# Shaping a nanobody for a Bacteroidales acyltransferase

An arginine with glutamates for neighbors marks this site on a Bacteroidales acyltransferase. Beside that charged cluster lies a greasier patch made of a tyrosine, a proline and an isoleucine. Our binder is a 121-residue nanobody.

Target sequence: MKLYQYIKPFFTSYLLNYFISYIPFWGVRKFFYKIVGIHLDTRSILDMGCYFIAPHKLTIGKYTHINRKCMLDARGYIKIGNNVSISHQVTLCSASHDFQSPTFDYISAPIIIEDNVWIGLNATILQGVTIREGCIIAAGSIVTKETEPYGVYAGIPAKKISTRNKNIQYNCTKFAYYRNFRKPYFK

Starting nanobody: QVQLVESGGGSVQAGGSLRLSCAASGVTFGIYEMGWFRQAPGKQREFVAAIKVASGRTYYADSVKGRFTITRDNAKNTMYLQMDSLKPEDTAVYYCNAYIFDPDRLIEKYWGQGTQVTVSS

Modelled complex:
Amino acid sequence: MKLYQYIKPFFTSYLLNYFISYIPFWGVRKFFYKIVGIHLDTRSILDMGCYFIAPHKLTIGKYTHINRKCMLDARGYIKIGNNVSISHQVTLCSASHDFQSPTFDYISAPIIIEDNVWIGLNATILQGVTIREGCIIAAGSIVTKETEPYGVYAGIPAKKISTRNKNIQYNCTKFAYYRNFRKPYFK
Amino acid sequence: QVQLVESGGGSVQAGGSLRLSCAASGVTFGIYEMGWFRQAPGKQREFVAAIKVASGRTYYADSVKGRFTITRDNAKNTMYLQMDSLKPEDTAVYYCNAYIFDPDRLIEKYWGQGTQVTVSS
Repeated sequence: MKLYQYIKPFFTSYLLNYFISYIPFWGVRKFFYKIVGIHLDTRSILDMGCYFIAPHKLTIGKYTHINRKCMLDARGYIKIGNNVSISHQVTLCSASHDFQSPTFDYISAPIIIEDNVWIGLNATILQGVTIREGCIIAAGSIVTKETEPYGVYAGIPAKKISTRNKNIQYNCTKFAYYRNFRKPYFK
Repeated sequence: QVQLVESGGGSVQAGGSLRLSCAASGVTFGIYEMGWFRQAPGKQREFVAAIKVASGRTYYADSVKGRFTITRDNAKNTMYLQMDSLKPEDTAVYYCNAYIFDPDRLIEKYWGQGTQVTVSS
């Protein structure tokens, strides 16, 4: 019983992050992601190689595309809305430690990514950050504070540098060709 | 069952004030954030204000900064929006919203039914 409590989480995490996440067919990968507890709308797509911590605290809305090798640390909860584009190697880290604590106290806070957000490759979103509707986060940015709706943010730490056109007419999942492996490769 | 109930809407002359309330009930695991959106006839819904429950940090749309103040009574799970120096452009249905921890969906966004605010010139 005691051994089960320590071994099962280790094997589950290892199998999830190093085997399941590298299954090339999205239908199969999606099936297992739902089994491990990710609250995933069937109309969204996660590409191969994503790494999860606390996947049961991760919620993903509809028409969202998460590209390859993203790190999704949901210990403080992660809620990703609808029609969100998350590019390669983005880190969402909802847990940290209090730098003012003399005892290195653990902290966590939700990361919320609202609808129609576009996050550029290699960006990092820290605990407690809400990325408001329609924002663009430039590649390589580190977002430490809440954004304003339809803002374009860049830098380390990220600052607002522009405003985005509110007329969003795209569906992120149209660009996720990997789930339709047979169509483009067998002509 | 989580519910958000707005109150305090009504009609007022330009330059006047109103205070909106939003009471949250059925909350078991806590509220992360509460806020207000509004929708005028023929327009898209727009952000007005939000407050983070733990820190008390507040955020405002540019169109209402300096005129509107969002506050929260932590003991009652009730949020308030004090609206001063009201303009006809503030006429809209005002919706309370909250990010609430929910045992079935982890963290979810909930909406109230809305309360009408009408500002006459």

Structures and outcomes here are all computed, so any verdict on binding is a prediction drawn from a modeled interface. Residues are numbered sequentially along each chain, without an antibody numbering scheme. Each design mutates the baseline, the best nanobody so far, and is compared with it.

## 1. What does I107L do in CDR3?

I107L ranks better and becomes the baseline. The binder's Ile107 rests against the target's Lys79 and Pro110, whereas leucine reaches Pro110 and Ile112. That more hydrophobic pairing may outweigh a hydrogen bond lost between the binder's Tyr32 and the target's Gly128 backbone.

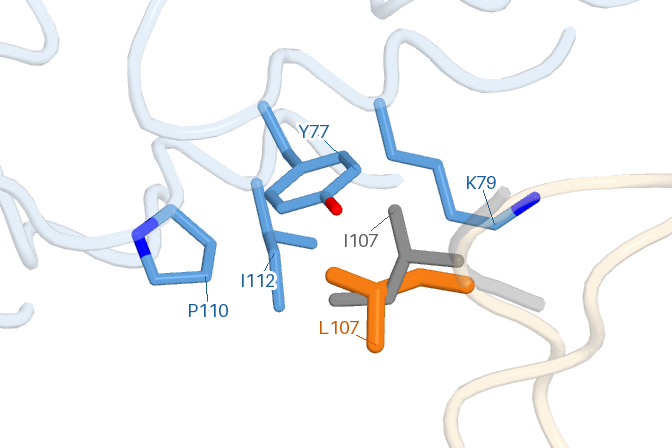
I107L beside the target's Lys79, Pro110 and Ile112, with the old side chain gray, the new one orange and target residues blue. Dashes in these pictures mark polar contacts in a single prediction; some don't hold up in repeat predictions, and the text doesn't count them.

## 2. How do Y99F, D104Q and L107V fare together?

This CDR3 trio ranks far worse, with no reliable docking. Phenylalanine lacks the hydroxyl that lets the binder's Tyr99 hydrogen-bond to the target's Glu114, and valine shortens the side chain facing Pro110 and Ile112. The binder's Asp104 only grazes the target's His39, but the blame can't be divided.

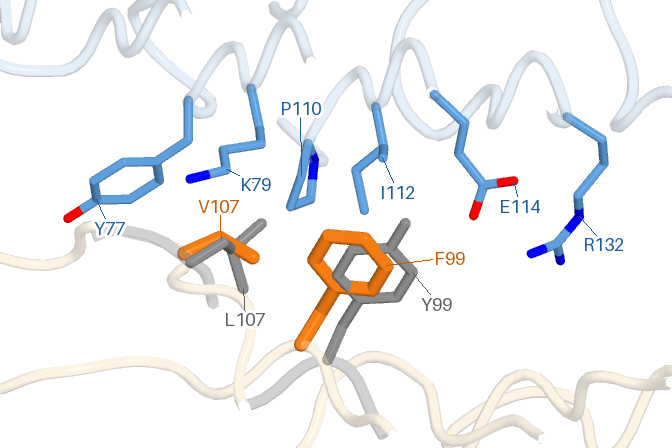
L107V and Y99F near the target's Pro110, Ile112 and Glu114.

## 3. What about E33I, D104N and L107I?

With E33I in CDR1 and both CDR3 mutations, the design ranks far worse and its placement is uncertain. Isoleucine cannot keep the salt bridge from the binder's Glu33 to the target's Arg132, and L107I undoes the earlier gain. Either could contribute, as could D104N.

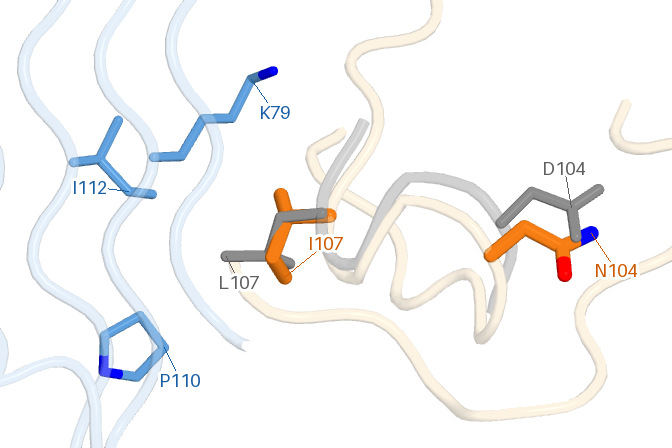
L107I and D104N overlaid on the baseline pose, with the target's Lys79, Pro110 and Ile112.

## 4. Does I100G matter?

I100G ranks worse, though neither residue at this CDR3 position holds a steady target contact. The binder's Arg105 gains a backbone hydrogen bond to the target's Tyr77, while the binder's Leu106 leaves the target's Lys57. Glycine's flexibility may loosen the loop.

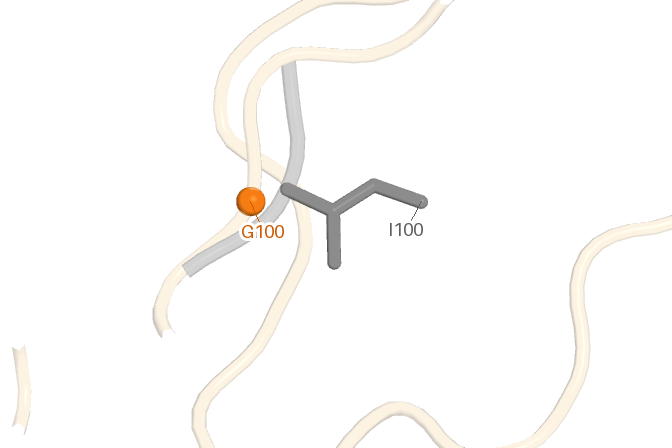
I100G, with no target residue close enough to draw.

## 5. What happens with Y59D in CDR2?

Y59D ranks far worse, leaving no dependable pose. The binder's Tyr59 lies against the target's Glu146. Aspartate removes that ring and brings a negative charge toward another, a likely source of repulsion.

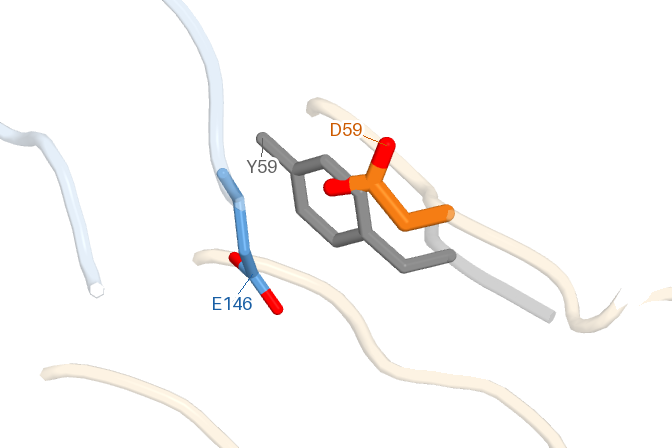
Y59D beside the target's Glu146.

## 6. Where do K52A, Y99R and R105G lead?

The three rank far worse, and the complex is unresolved. In CDR2, alanine gives up Lys52's salt bridge to the target's Glu146 and hydrogen bond to Thr130. CDR3 also loses the Tyr99 ring and the Arg105 side chain, which brushes the target's Thr59, so no single cause stands out.

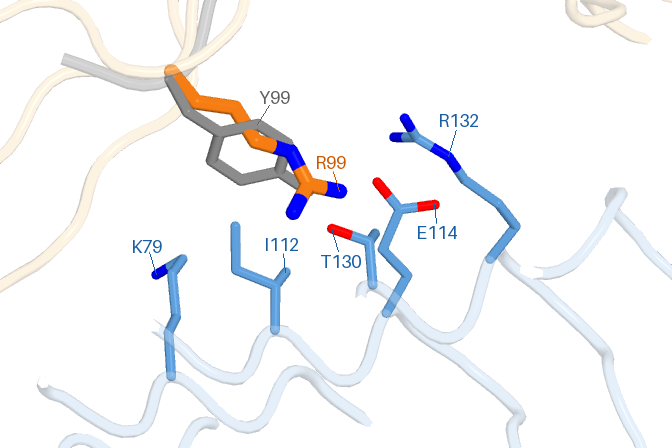
Y99R overlaid on the baseline pose, near the target's Lys79, Ile112 and Glu114.

## 7. What does reversing a charge with E33R do?

E33R ranks far worse, with no convincing binding mode. The binder's Glu33 sits near the target's like-charged Glu146 but pairs with Arg132. Reversal sets arginine against arginine, which suggests that the salt bridge matters more than the nearby repulsion.

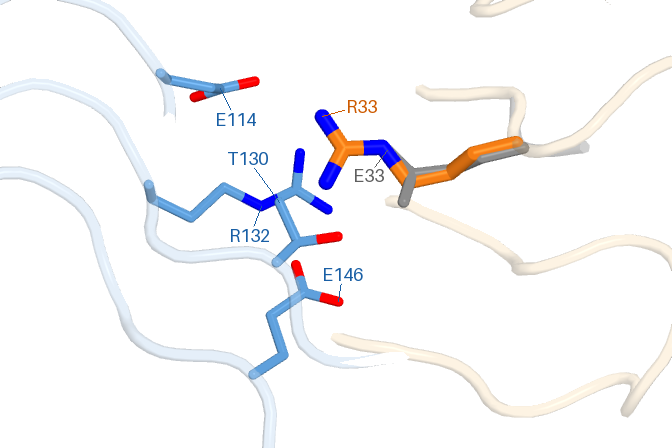
E33R overlaid on the baseline pose, with the target's Arg132 and Glu146.

## 8. How do E33D, K52R and P103S compare?

Together they rank far worse, and docking is again uncertain. Both charges survive, but their reach toward the target's Arg132 and Glu146 changes. Geometry may matter, although losing the binder's Pro103, which has no steady target contact, could also reshape CDR3.

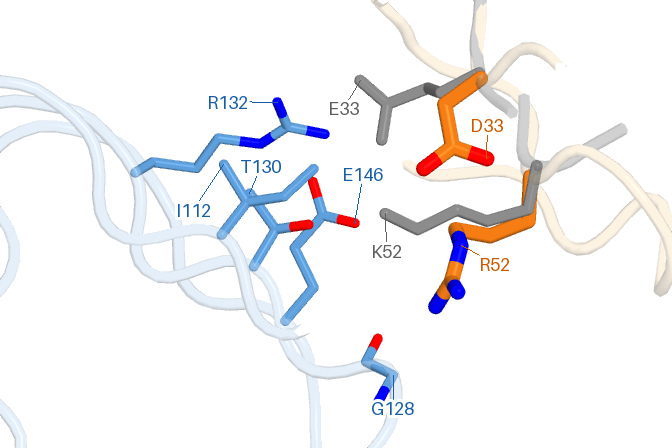
K52R and E33D overlaid on the baseline pose, near the target's Thr130, Arg132 and Glu146.

## 9. What is the effect of K52M?

K52M ranks far worse. Methionine roughly matches lysine's size but makes no lasting contact, so the binder's bonds from this position to the target's Thr130 and Glu146 vanish. Lysine's charged tip seems worth its closeness to the target's positive Arg132.

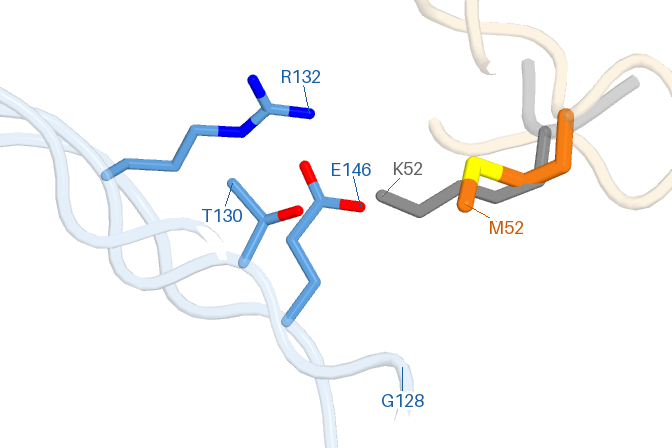
K52M near the target's Thr130, Arg132 and Glu146.

## 10. What comes of Y59T, Y99S and L107W?

This combination ranks far worse and finds no trustworthy pose. Small polar residues replace the binder tyrosines facing the target's Glu146 and Glu114, while tryptophan adds bulk near Pro110. Lost packing and crowding are both plausible.

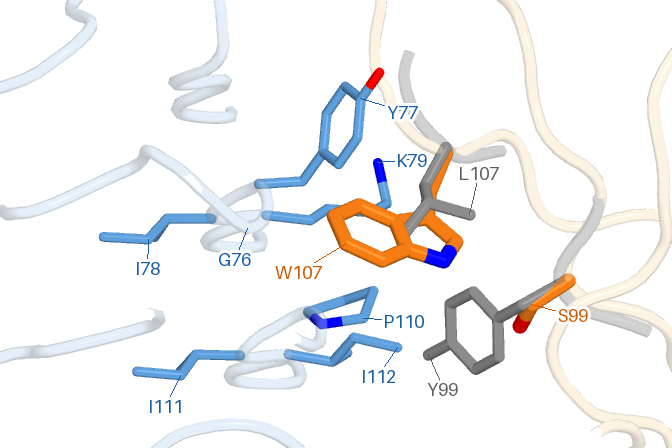
L107W and Y99S overlaid on the baseline pose, near the target's Lys79, Pro110 and Ile112.

## 11. How does a larger ring, Y99W, fit?

Y99W ranks far worse, without a settled position on the target. The binder's Tyr99 nestles against the target's Lys79 and Ile112 while hydrogen-bonding to Glu114. Tryptophan is wider and places its donor elsewhere, so aromatic character alone appears insufficient.

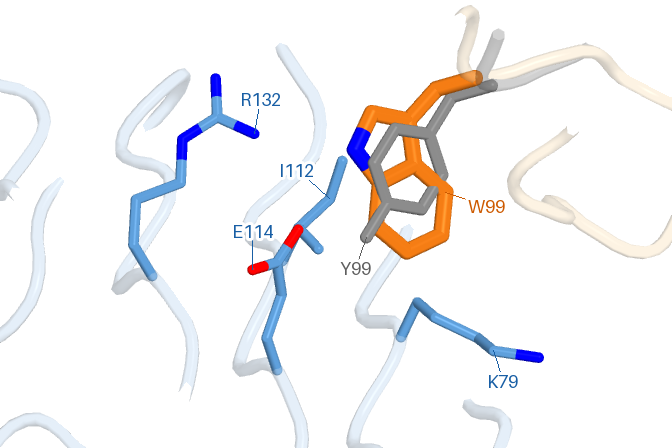
Y99W with the target's Lys79, Ile112 and Glu114.

## 12. What does Y32L change in CDR1?

Y32L ranks far worse. Leucine touches the target's Pro110 and Ile112 just as tyrosine does, so the contacts don't explain the drop. A flat ring may simply fit better against proline.

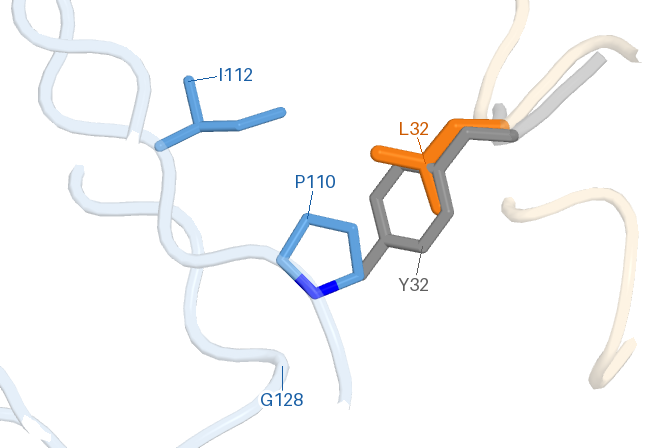
Y32L beside the target's Pro110, Ile112 and Gly128.

## 13. How does Y59R fare?

Y59R ranks worse. The binder's arginine keeps tyrosine's contact with the target's Glu146 and adds a salt bridge, but it also presses against the positive Arg132. With both charges on the target here, a neutral ring seems the better compromise.

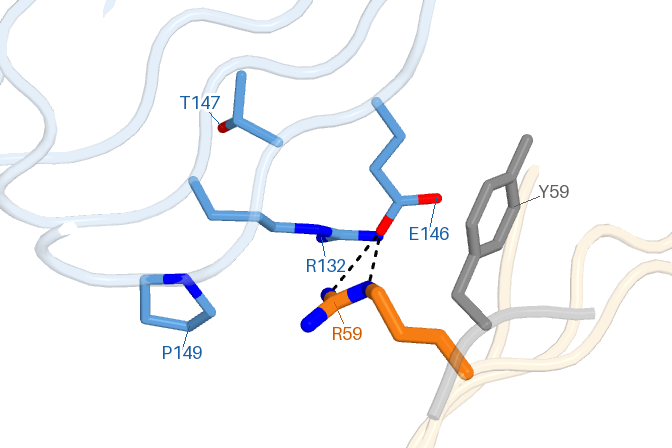
Y59R near the target's Arg132 and Glu146.

## 14. And Y99K?

Y99K ranks far worse and yields no credible pose. Lysine could in principle pair with the target's Glu114, but it sacrifices tyrosine's broad face against Ile112 and brings a like charge toward Lys79. Both may count against it.

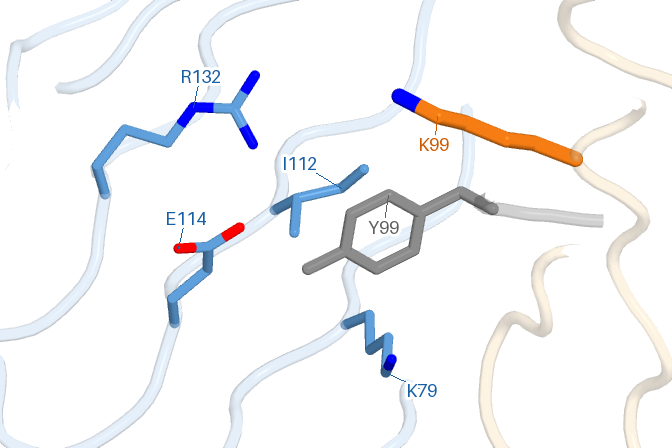
Y99K among the target's Lys79, Ile112, Glu114 and Arg132.

## 15. What does L106R do in CDR3?

L106R ranks better and is carried forward. Leucine sits against the target's His39, Lys57 and Tyr77, while arginine only skims His56, Thr59 and Tyr77. The binder's Leu107 gains contact with that Tyr77, so the benefit may be indirect. Arginine's own contacts don't account for it.

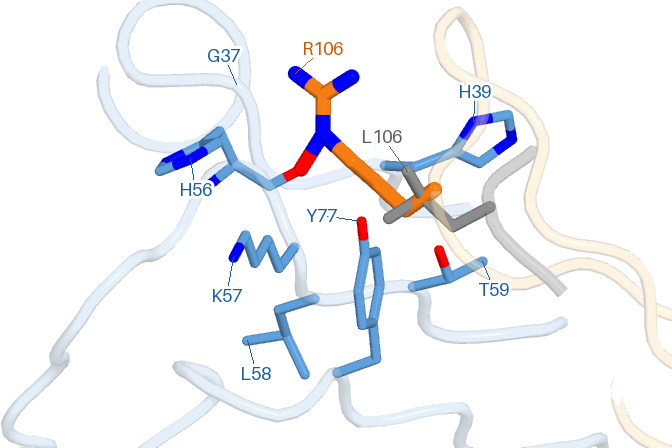
L106R near the target's His39, His56, Lys57, Thr59 and Tyr77.

## 16. How do Y59H, Y99M and L107V combine?

They rank far worse, with no clear docking. Both binder tyrosines hydrogen-bond to target glutamates in this baseline, Tyr59 to Glu146 and Tyr99 to Glu114. Both are replaced as valine trims the side chain facing the target's Tyr77, Pro110 and Ile112, so their effects can't be separated.

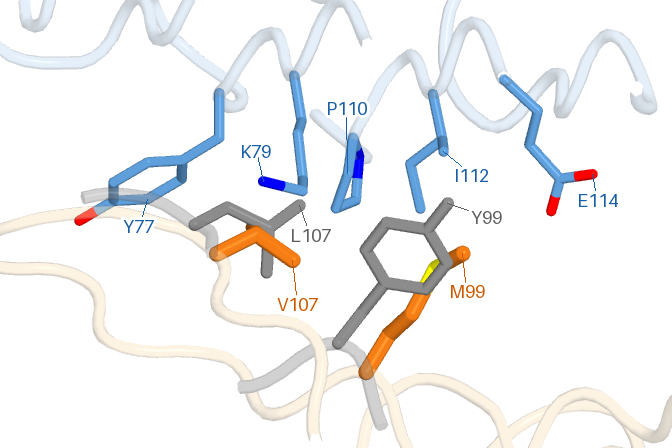
L107V and Y99M with the target's Tyr77, Pro110, Ile112 and Glu114.

## 17. What follows from F101V in CDR3?

F101V ranks better, giving a new baseline. Valine keeps phenylalanine's contact with the target's Tyr77 but loses Pro110, and the binder's Tyr32 slips off the target's Ile112.

Elsewhere, the binder's Glu33 and Lys52 gain hydrogen bonds to the target's Thr130 and Gly128 backbone, respectively, and each sheds a like-charge encounter. The binder's Tyr99 now also leans on the target's Glu114. Less bulk may let the nanobody settle more comfortably.

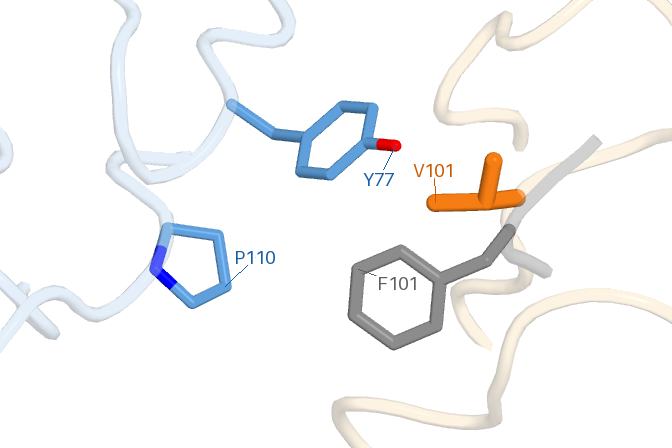
F101V beside the target's Tyr77 and Pro110.

## 18. What do G30S, Y32F and R105K do together?

The set ranks better and is kept. In CDR1, Ser30 has no steady target contact, like the glycine before it, and Phe32 retains tyrosine's contacts with the target's Tyr77 and Pro110. In CDR3, Lys105 rests on the target's His56, one of several residues that arginine only brushes, while the binder's Leu107 loses the target's Tyr77. No one mutation can claim the gain.

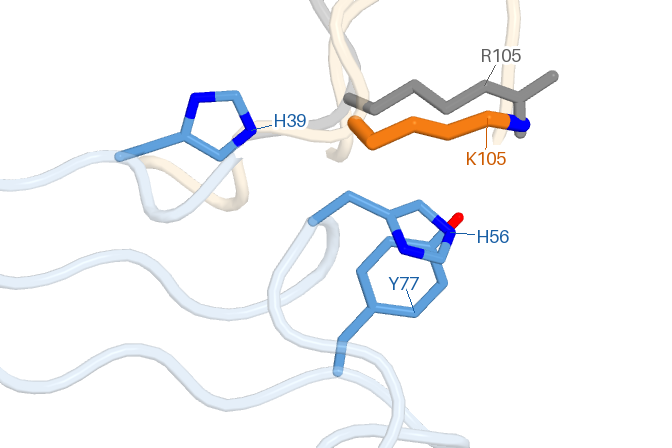
R105K near the target's His39, His56 and Tyr77.

## What does this target want?

The best design carries G30S, Y32F, F101V, R105K, L106R and I107L. It ranks far better than the start, with a confidently predicted interface.

Final nanobody: QVQLVESGGGSVQAGGSLRLSCAASGVTFSIFEMGWFRQAPGKQREFVAAIKVASGRTYYADSVKGRFTITRDNAKNTMYLQMDSLKPEDTAVYYCNAYIVDPDKRLEKYWGQGTQVTVSS

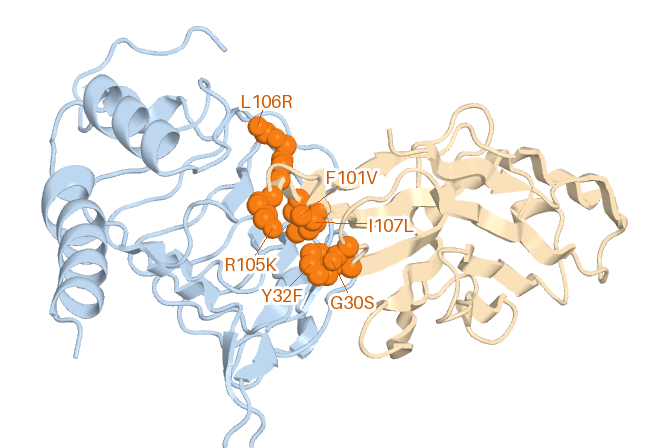
The final complex, with the target pale blue, the binder pale orange and side chains that differ from the start as orange spheres.

The predictions favor matched charges at the polar cluster: the binder's Glu33 for the target's Arg132, and Lys52 for Glu146, with both hydrogen-bonding to Thr130. The binder's Glu108 and Lys109 add salt bridges to the target's Lys79 and Glu114, though neither is tested by mutation.

They also favor rings at three binder positions: Tyr59 against the target's Glu146, Tyr99 against Ile112 and Glu114, and tyrosine or phenylalanine at 32 against Pro110. In CDR3, they prefer a compact Val101 by the target's Tyr77 and leucine at 107, which ends up against Lys79. Long, basic side chains at 105 and 106 are accommodated by the target's histidines.

On the binder, the modeled results argue against reversing the charge at 33, removing it at 52, or adding one at 59 or 99. They also discourage tryptophan at 99, leucine at 32 and glycine at 100.